# Minibinder against the flagellar rod protein FlgB: replacements and predicted effects

The target is FlgB from Rhodospirillales, a protein of the rod in the flagellar basal body. The binder is a 65-residue minibinder with two helices joined by a loop. Every structure and binding effect on this page is computed, and however plausible, none has been measured.

Target sequence: MQPGFLSFYGAVLNVAQDRQNLIANNIANADTPGFKAADVDFTASLAQQLESPGATPQAQYRADATVGLNGNDVDLDAERVEDAQNGEMMQGASTFLRQSTADLITALRPNPNGT

Starting design: SKEKEKKIDKVYKILLKNAKKSAKFYAKQIKKQKAMKGKSEKEIYKWLLKELLKGVKKDIKELRS

A model of the two together, with the target as the first chain:
Amino acid sequence: MQPGFLSFYGAVLNVAQDRQNLIANNIANADTPGFKAADVDFTASLAQQLESPGATPQAQYRADATVGLNGNDVDLDAERVEDAQNGEMMQGASTFLRQSTADLITALRPNPNGT
Amino acid sequence: SKEKEKKIDKVYKILLKNAKKSAKFYAKQIKKQKAMKGKSEKEIYKWLLKELLKGVKKDIKELRS
């Protein structure tokens, strides 16, 4: 049984992993004629994940994308920025999990000076 | 007992502090995502904190049982 405060971070990691896969697919298809880059609404996907764990986020196309002559709308510089930002979301979850756990252990010690 | 309640209160304050830090971080990150629907960072923060506190309240209830 997982502590209740950790369930949020599990949902964050699940959404961020699905988003990472979409961004990786966008990058892999930067030269594919007709390819349309996809992402997810992080807030909506997180809400769905918290309500129904295991739900699949709904992919949506990037708004206001500039479509090239071959019908491809991938902007590699933008995708790399979104990939890095998504990595920060994943790293944040790991950091907050570790920080909260360490703080809790310290608070629950019987006596900090009674070694 | 008094000692148990002091420890539970300390745990709550720590979990609340970390929940606020987390909600602030993720509100900022979510606001950076392109094509946001015009929700303010403050509105996102309040929603995130509400969701985080559901887990915190569950943990506190378990400690008291």
């Amino acid at each position: 049984m997982q502590p209740g405060f950790l369930s949020f971070y599990g949902a964050v990691l699940n959404v961020a992993q699905d988003r990472q896969n979409l961004i990786a697919n966008n990058i892999a298809n930067a030269d594919t004629p007709g390819f349309k880059a996809a992402d997810v609404d992080f807030t909506a996907s997180l809400a769905q994940q918290l309500e129904s764990p295991g739900a699949t986020p709904q992919a949506q196309y990037r708004a206001d994308a500039t479509v090239g002559l071959n019908g491809n709308d991938v902007d590699l510089d933008a995708e790399r920025v979104e990939d890095a930002q998504n990595g920060e979301m994943m790293q944040g979850a790991s950091t907050f999990l570790r920080q909260s756990t360490a703080d809790l252990i310290t608070a629950l010690r019987p006596n900090p000076n009674g070694t | 007992s008094k000692e148990k309640e002091k420890k539970i209160d300390k745990v709550y304050k720590i979990l609340l502090k970390n929940a606020k830090k987390s909600a602030k971080f993720y509100a900022k990150q979510i606001k950076k995502q392109k094509a946001m629907k015009g929700k303010s960072e403050k509105e996102i923060y309040k929603w995130l904190l509400k969701e985080l506190l559901k887990g915190v309240k569950k943990d506190i209830k378990e400690l008291r049982s």

In the starting model, helix 1 of the binder lies along the target's helices. Its Val11 and Leu15 touch target Leu104, Leu108 and Phe5, while Phe25 and Tyr26 sit among target Phe8, Val12, Met89, Gly92 and Phe96. Gln33, in the loop, reaches target Arg19, Val40 and Phe42. On helix 2, Trp47 covers target Thr43, Leu46 and Ala47, and Leu48 and Leu52 rest on target Phe8. Each candidate below is compared with the parent, the best design so far.

## F25L/A35L

This candidate puts leucine at position 25 in helix 1 and at position 35 in the loop. It is predicted to weaken binding severely, so the parent stays. Phe25 packs against target Gly92 and Phe96; Leu25 keeps only Phe96. Ala35 has no lasting contact, whereas Leu35 reaches target Arg19 and Phe42, and its backbone hydrogen-bonds to Thr43. The new loop contacts evidently do not compensate. A likely factor is the loss of an aromatic ring beside Phe96, though the two replacements are not separated.

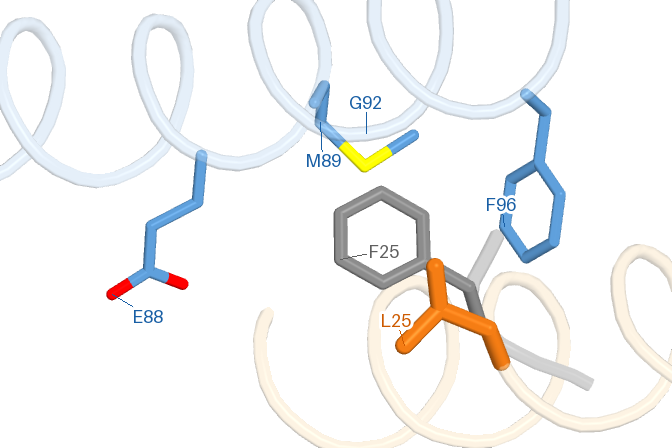
Close-up of F25L, with the old side chain in gray, the new one in orange and target residues Glu88, Met89, Gly92 and Phe96 in blue. These views use one predicted model apiece and draw its polar contacts as dashes; the description keeps to bonds found in a majority of the models.

## S22G/Q33M

Here helix 1 loses the Ser22 side chain and the loop gains a methionine. Computed binding is essentially unchanged, and the parent stays. Ser22 hydrogen-bonds to target Tyr9 and packs against Tyr9 and Phe96; Gly22 only grazes both. Gln33 gives up side-chain hydrogen bonds to the backbone of Val40 and Phe42, but Met33 still covers Arg19 and now lies on Phe42. Methionine is about as long as glutamine, so contact with Phe42 may offset the lost polar bonds.

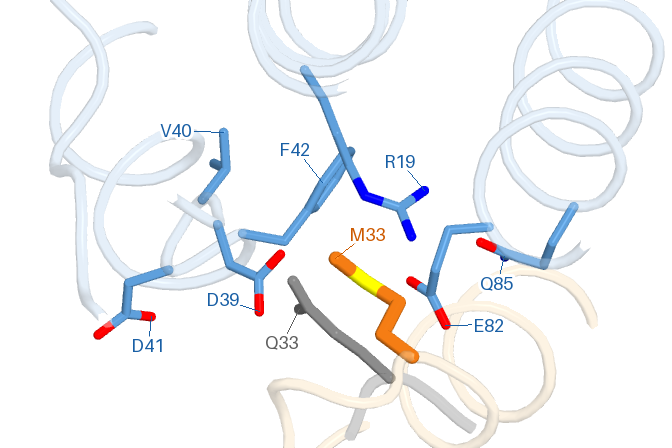
Close-up of Q33M, with target residues Arg19, Asp39, Val40, Asp41, Phe42, Glu82 and Gln85.

## K21R/E51P

Arginine replaces lysine on helix 1, and proline replaces glutamate on helix 2. The modelled interaction is neither clearly stronger nor weaker, so neither replacement is kept. Lys21 grazes target Phe96 and Gln99, while Arg21 hydrogen-bonds to Gln99. Pro51 stays on Leu50 and adds Phe8. Elsewhere, Val11 loses Leu104 and Asn18 loses its hydrogen bond to Ser100. These small gains and losses may roughly cancel.

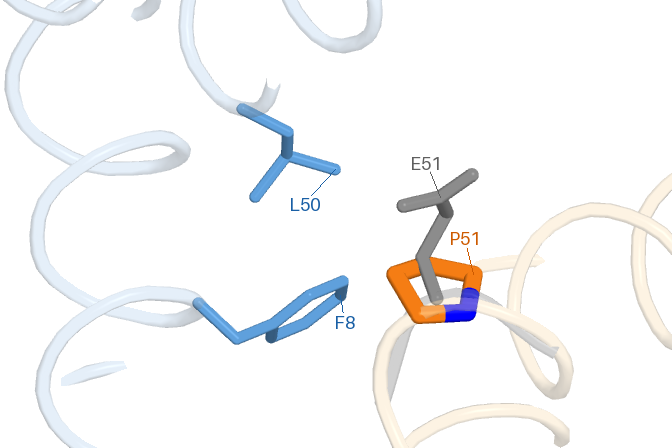
Close-up of E51P, with target residues Phe8 and Leu50.

## Y26F/A35I

This candidate removes the hydroxyl of Tyr26 in helix 1 and places isoleucine at loop position 35. It is predicted to strengthen binding, and both replacements carry forward into the new parent. Tyr26 packs against Phe8, Val12, Met89 and Phe96 and hydrogen-bonds to the backbone of Met89 and Ala93. Phe26 gives up those bonds and the Phe96 contact but adds Tyr9, Gly92 and Ala93. Ile35 gains Val40 and Gln60, where alanine has no lasting contact. Phenylalanine probably suits this largely nonpolar pocket, but the gain cannot be assigned to either replacement alone.

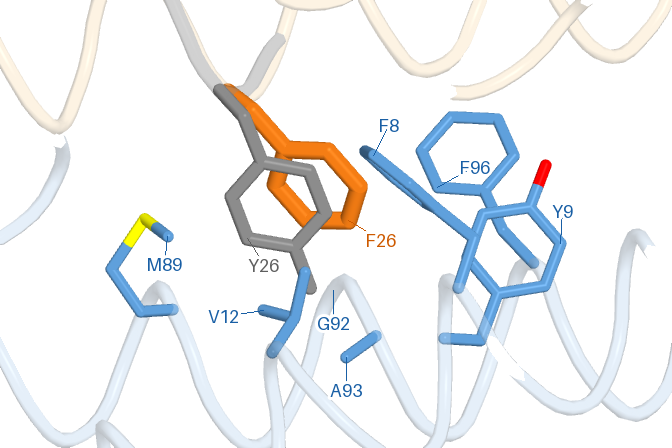
Close-up of Y26F, with target residues Phe8, Tyr9, Val12, Met89, Gly92, Ala93 and Phe96.

## F25W/L48V

Tryptophan takes position 25 on helix 1, and valine takes position 48 on helix 2. Computed binding holds level, and the parent stays. Phe25 touches Glu88, Gly92 and Phe96; Trp25 keeps the last two and exchanges Glu88 for Met89. Val48 remains on Phe8 despite being smaller. Since tryptophan is also aromatic, it may preserve most of what phenylalanine offers beside Phe96.

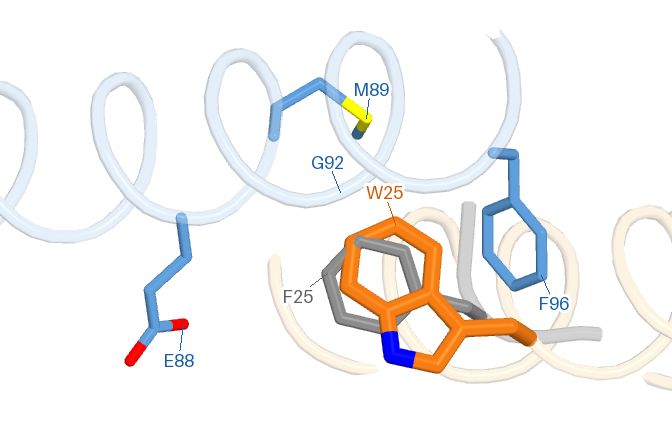
Close-up of F25W, with target residues Glu88, Met89, Gly92 and Phe96.

## K7Y/S22Q

Two polar positions of helix 1 change: Lys7 near its start and Ser22 farther along. The pair is expected to hurt binding badly, and the parent stays. Lys7 hydrogen-bonds to the backbone of target Leu108 and packs against that residue. Tyr7 instead bonds to the backbone of Ala107 and Arg109 and lies on Ala107. Gln22 keeps the Tyr9 and Phe96 contacts and adds a hydrogen bond to Ser100. Yet Val11 loses both Leu104 and Leu108, and Leu15 loses Phe5. The bulkier tyrosine may disturb this nonpolar stretch, although Gln22 could contribute.

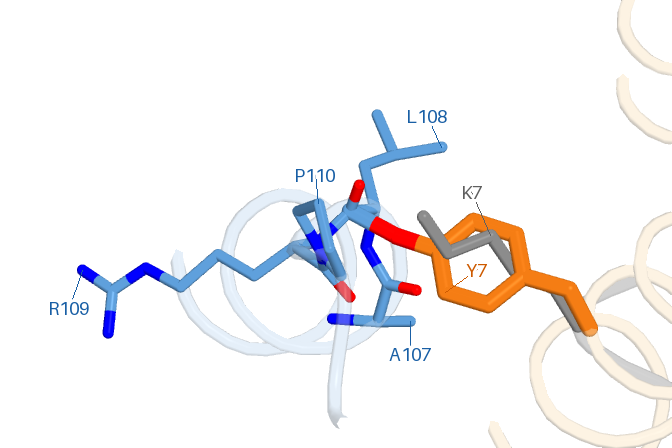
Close-up of K7Y, with target residues Ala107, Leu108, Arg109 and Pro110.

## A19L/E51N

Leucine replaces a small residue on helix 1, and asparagine replaces an acidic one on helix 2. The modelled interaction gets weaker, and the parent is retained. The contacts at both positions barely change: residue 19 only grazes Tyr9 before and after, and Asn51 stays on Phe8 and Leu50 like Glu51. Lys7 no longer packs against Leu108, and Phe26 loses Gly92. These shifts are too modest to explain the result.

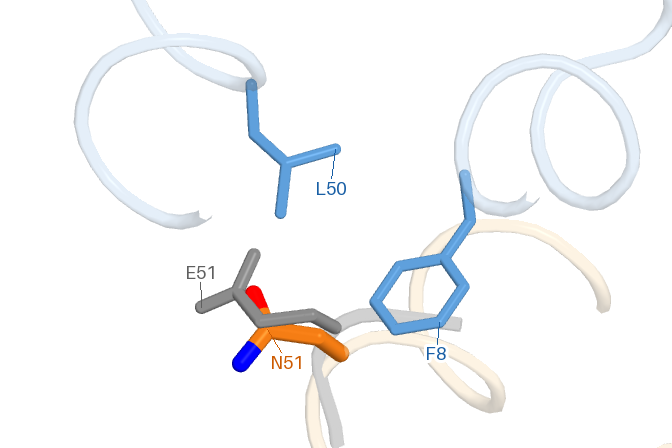
Close-up of E51N, with target residues Phe8 and Leu50.

## N18K/K34R

Lysine enters helix 1 at position 18, and arginine replaces lysine at loop position 34. Computed binding goes up, and both replacements join the parent. Asn18 hydrogen-bonds to target Asp103; Lys18 forms a salt bridge with it and packs against Phe5. Lys34 offers only a hydrogen bond from its backbone to Glu82. Arg34 keeps that bond, adds salt bridges with Asp64 and Glu79, and lies on Arg62, Ala78 and Glu82. Positive charge plausibly suits this acidic surroundings, even with target Arg62 close by, but the pair is tested together.

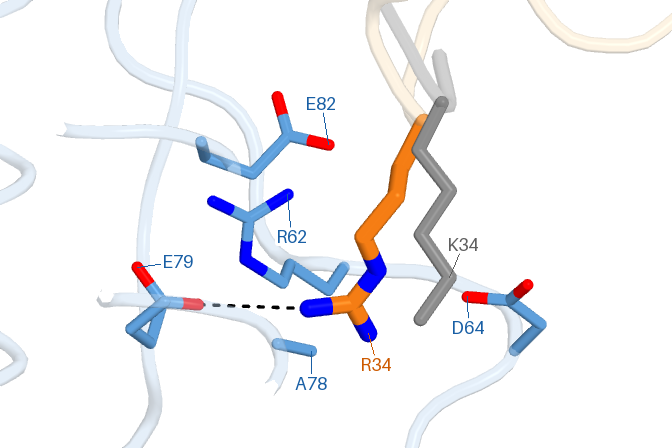
Close-up of K34R, with target residues Arg62, Asp64, Ala78, Glu79 and Glu82.

## Q33N/K39E

Both replacements fall in the loop: a shorter amide at 33 and a reversed charge at 39. They are predicted to weaken binding, and the parent stays. Gln33 packs against target Arg19 and Phe42, while Asn33 only grazes Arg19 and Glu82. Lys39 has no lasting contact, and Glu39 merely brushes Thr43. Asparagine is probably too short to cover Phe42, though the charge change at 39 may also matter.

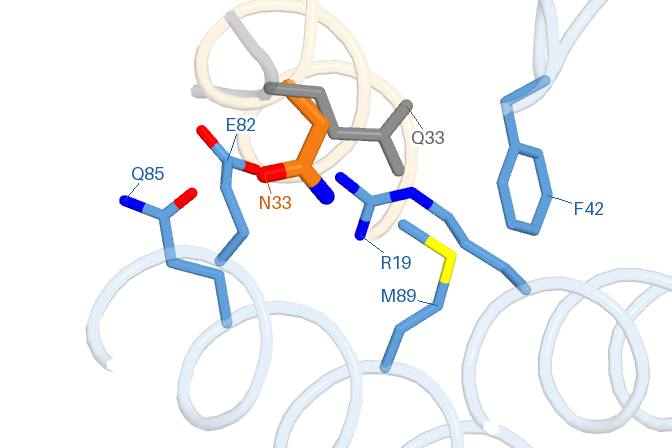
Close-up of Q33N, with target residues Arg19, Phe42, Glu82, Gln85 and Met89.

## I14L/I35M

One nonpolar side chain is exchanged for another in helix 1 and again in the loop. Predicted binding is about the same, so the parent does not change. Leu14 stays on target Asp103 and adds Leu104, while Val11 loses Leu104. Met35 keeps all of Ile35's contacts: Asp39, Val40 and Gln60. Similar size and polarity at both positions fit the flat result.

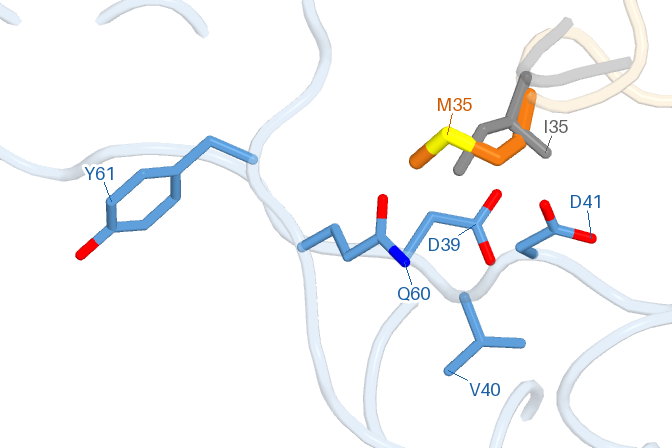
Close-up of I35M, with target residues Asp39, Val40, Asp41, Gln60 and Tyr61.

## R34M/E51P

Methionine replaces the loop arginine, and proline returns at position 51 of helix 2. This combination is expected to hurt binding, and the parent keeps Arg34 and Glu51. Met34 still touches Arg62, and its backbone still hydrogen-bonds to Glu82. It loses the salt bridges with Asp64 and Glu79 and the packing on Ala78 and Glu82. Pro51 keeps Phe8 and Leu50. The missing positive charge is the likelier cause, since E51P makes no clear difference alongside K21R, albeit in an earlier parent.

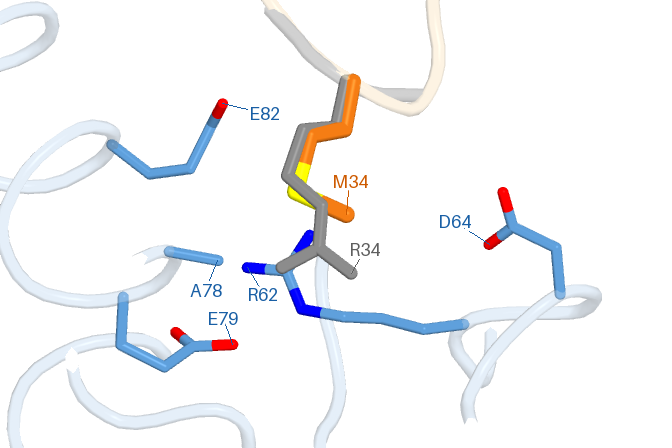
Close-up of R34M, with target residues Arg62, Asp64, Ala78, Glu79 and Glu82.

## K18Q/K58A

Two lysines go, one from each helix. Computed binding stays level, and the parent keeps both. Gln18 remains on target Phe5 but cannot form Lys18's salt bridge with Asp103. Lys58 packs against target Gln2 and Pro3, and Ala58 reaches neither. Ala19 gains a contact with Phe5. These charged side chains may therefore add little in this setting.

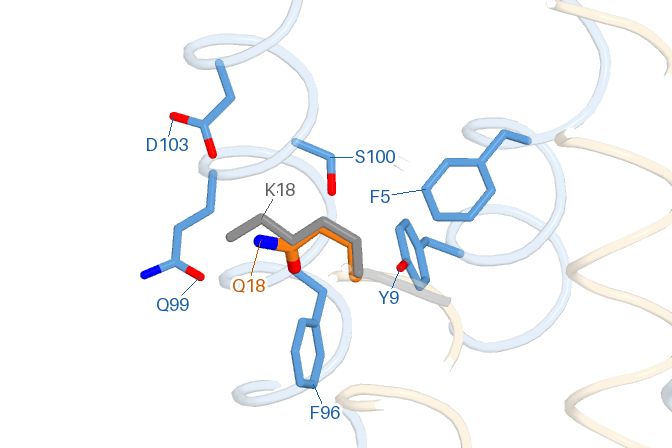
Close-up of K18Q, with target residues Phe5, Tyr9, Phe96, Gln99, Ser100 and Asp103.

## S22N/E51D

Asparagine replaces serine on helix 1, and aspartate shortens the acid on helix 2. The modelled interaction becomes weaker, and neither replacement is adopted. Asn22 keeps the hydrogen bond to Tyr9 and the contact with Phe96 but no longer packs against Tyr9. Asp51 holds on to Phe8 and Leu50. Nearby, Val11 loses Leu108 and Lys18 loses Phe5. The contacts give no firm explanation, because S22G disturbs Tyr9 more without a clear predicted penalty.

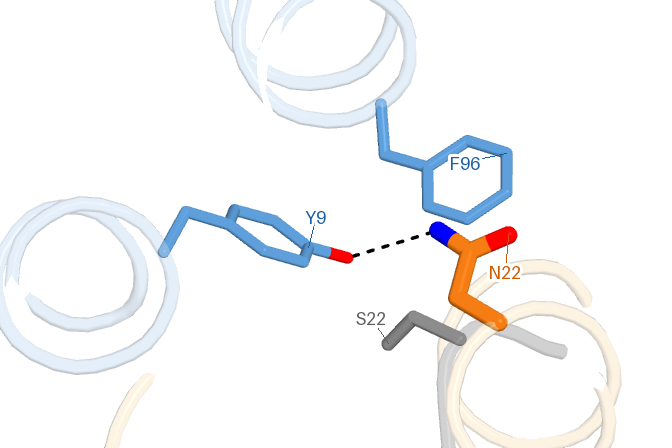
Close-up of S22N, with target residues Tyr9 and Phe96.

## Q33S/K39N

The loop changes at 33 and 39 again, this time to serine and asparagine. Binding is predicted to weaken, and the parent stays. Gln33 covers Arg19 and Phe42; Ser33 loses both and only grazes Glu82 and Gln85. Residue 39 has no lasting contact in either form. Arg34 also loses Ala78. As with Asn33, a short side chain probably leaves Phe42 uncovered, although K39N is not ruled out.

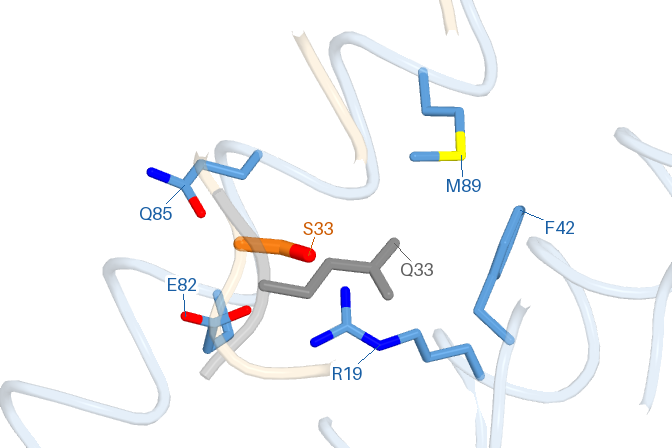
Close-up of Q33S, with target residues Arg19, Phe42, Glu82, Gln85 and Met89.

## L15M/L63R

Methionine replaces leucine on helix 1, and arginine replaces leucine near the end of helix 2. The model shows no meaningful change in binding, so the parent remains. Met15 stays on target Phe5 and Leu104. Arg63 packs against Leu108, which Leu63 only skims. Methionine is similarly nonpolar, which fits the unchanged contacts at 15.

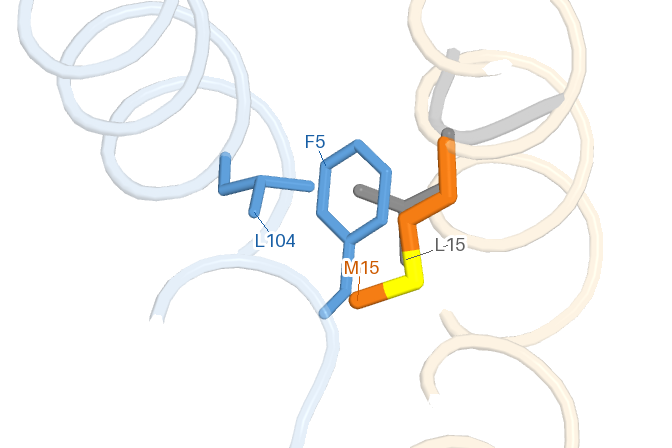
Close-up of L15M, with target residues Phe5 and Leu104.

## M36N/L52I

Asparagine enters the loop at 36, and isoleucine replaces leucine at 52 on helix 2. Computed binding goes down, and the parent is unchanged. Met36 grazes Asp41, Phe42 and Thr43; Asn36 grazes only the first two. Leu52 packs against Phe5, Phe8 and Tyr9, whereas Ile52 keeps only Phe8. Isoleucine is equally nonpolar, so its different shape may be what costs those contacts, but M36N may share the blame.

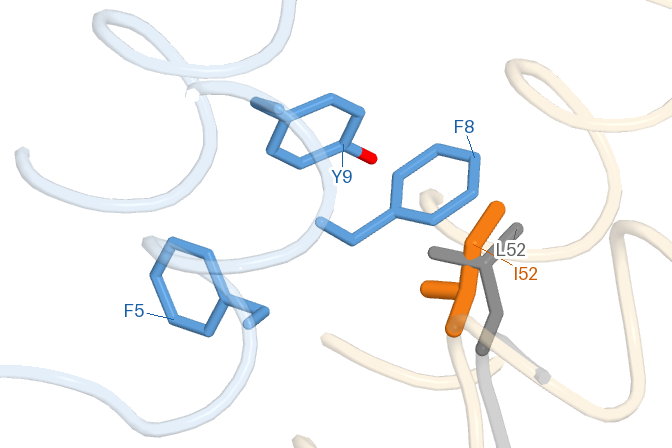
Close-up of L52I, with target residues Phe5, Phe8 and Tyr9.

## The best design

The best design is the parent carrying Y26F/A35I and N18K/K34R. It is predicted to bind much more strongly than the starting design, and its modelled interface is confident.

Best design: SKEKEKKIDKVYKILLKKAKKSAKFFAKQIKKQRIMKGKSEKEIYKWLLKELLKGVKKDIKELRS

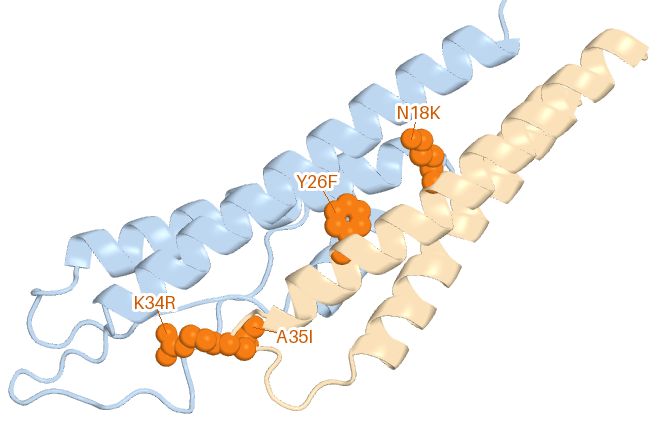
The whole complex, with the target in pale blue, the binder in pale orange and the side chains that differ from the start as orange spheres.

## What this target wants from a binder

The predictions favor a nonpolar face on helix 1. Val11 and Leu15 cover target Leu104, Leu108 and Phe5, and methionine serves about as well at 15. Position 25 appears to want an aromatic ring beside Phe96: tryptophan is tolerated, while leucine appears in a much weaker pair. Phenylalanine at 26 fits the pocket around Phe8, Val12 and Met89, though its benefit is never separated from that of Ile35. Lys7 is best left alone, as tyrosine there accompanies a large predicted loss.

In the loop, position 33 favors a side chain long enough to cover Arg19 and Phe42. Glutamine and methionine manage this; asparagine and serine do not, with the caveat that residue 39 changes alongside both. Position 34 favors arginine, which pairs with target Asp64 and Glu79. Position 35 accepts isoleucine or methionine against Val40 and Gln60. Lysine at 18 can pair with Asp103, but glutamine does about as well, so that salt bridge looks optional.

On helix 2, Leu52 seems worth keeping against Phe5, Phe8 and Tyr9, while position 48 tolerates valine on Phe8. Position 51 keeps its contacts with every residue tried, so its role remains unclear. Serine at 22 is a sensible default, since glycine is neutral and the weaker glutamine and asparagine candidates each carry a second replacement. Overall, the predictions advise against shortening residue 33, removing the positive charge at 34 or disturbing the nonpolar face of helix 1.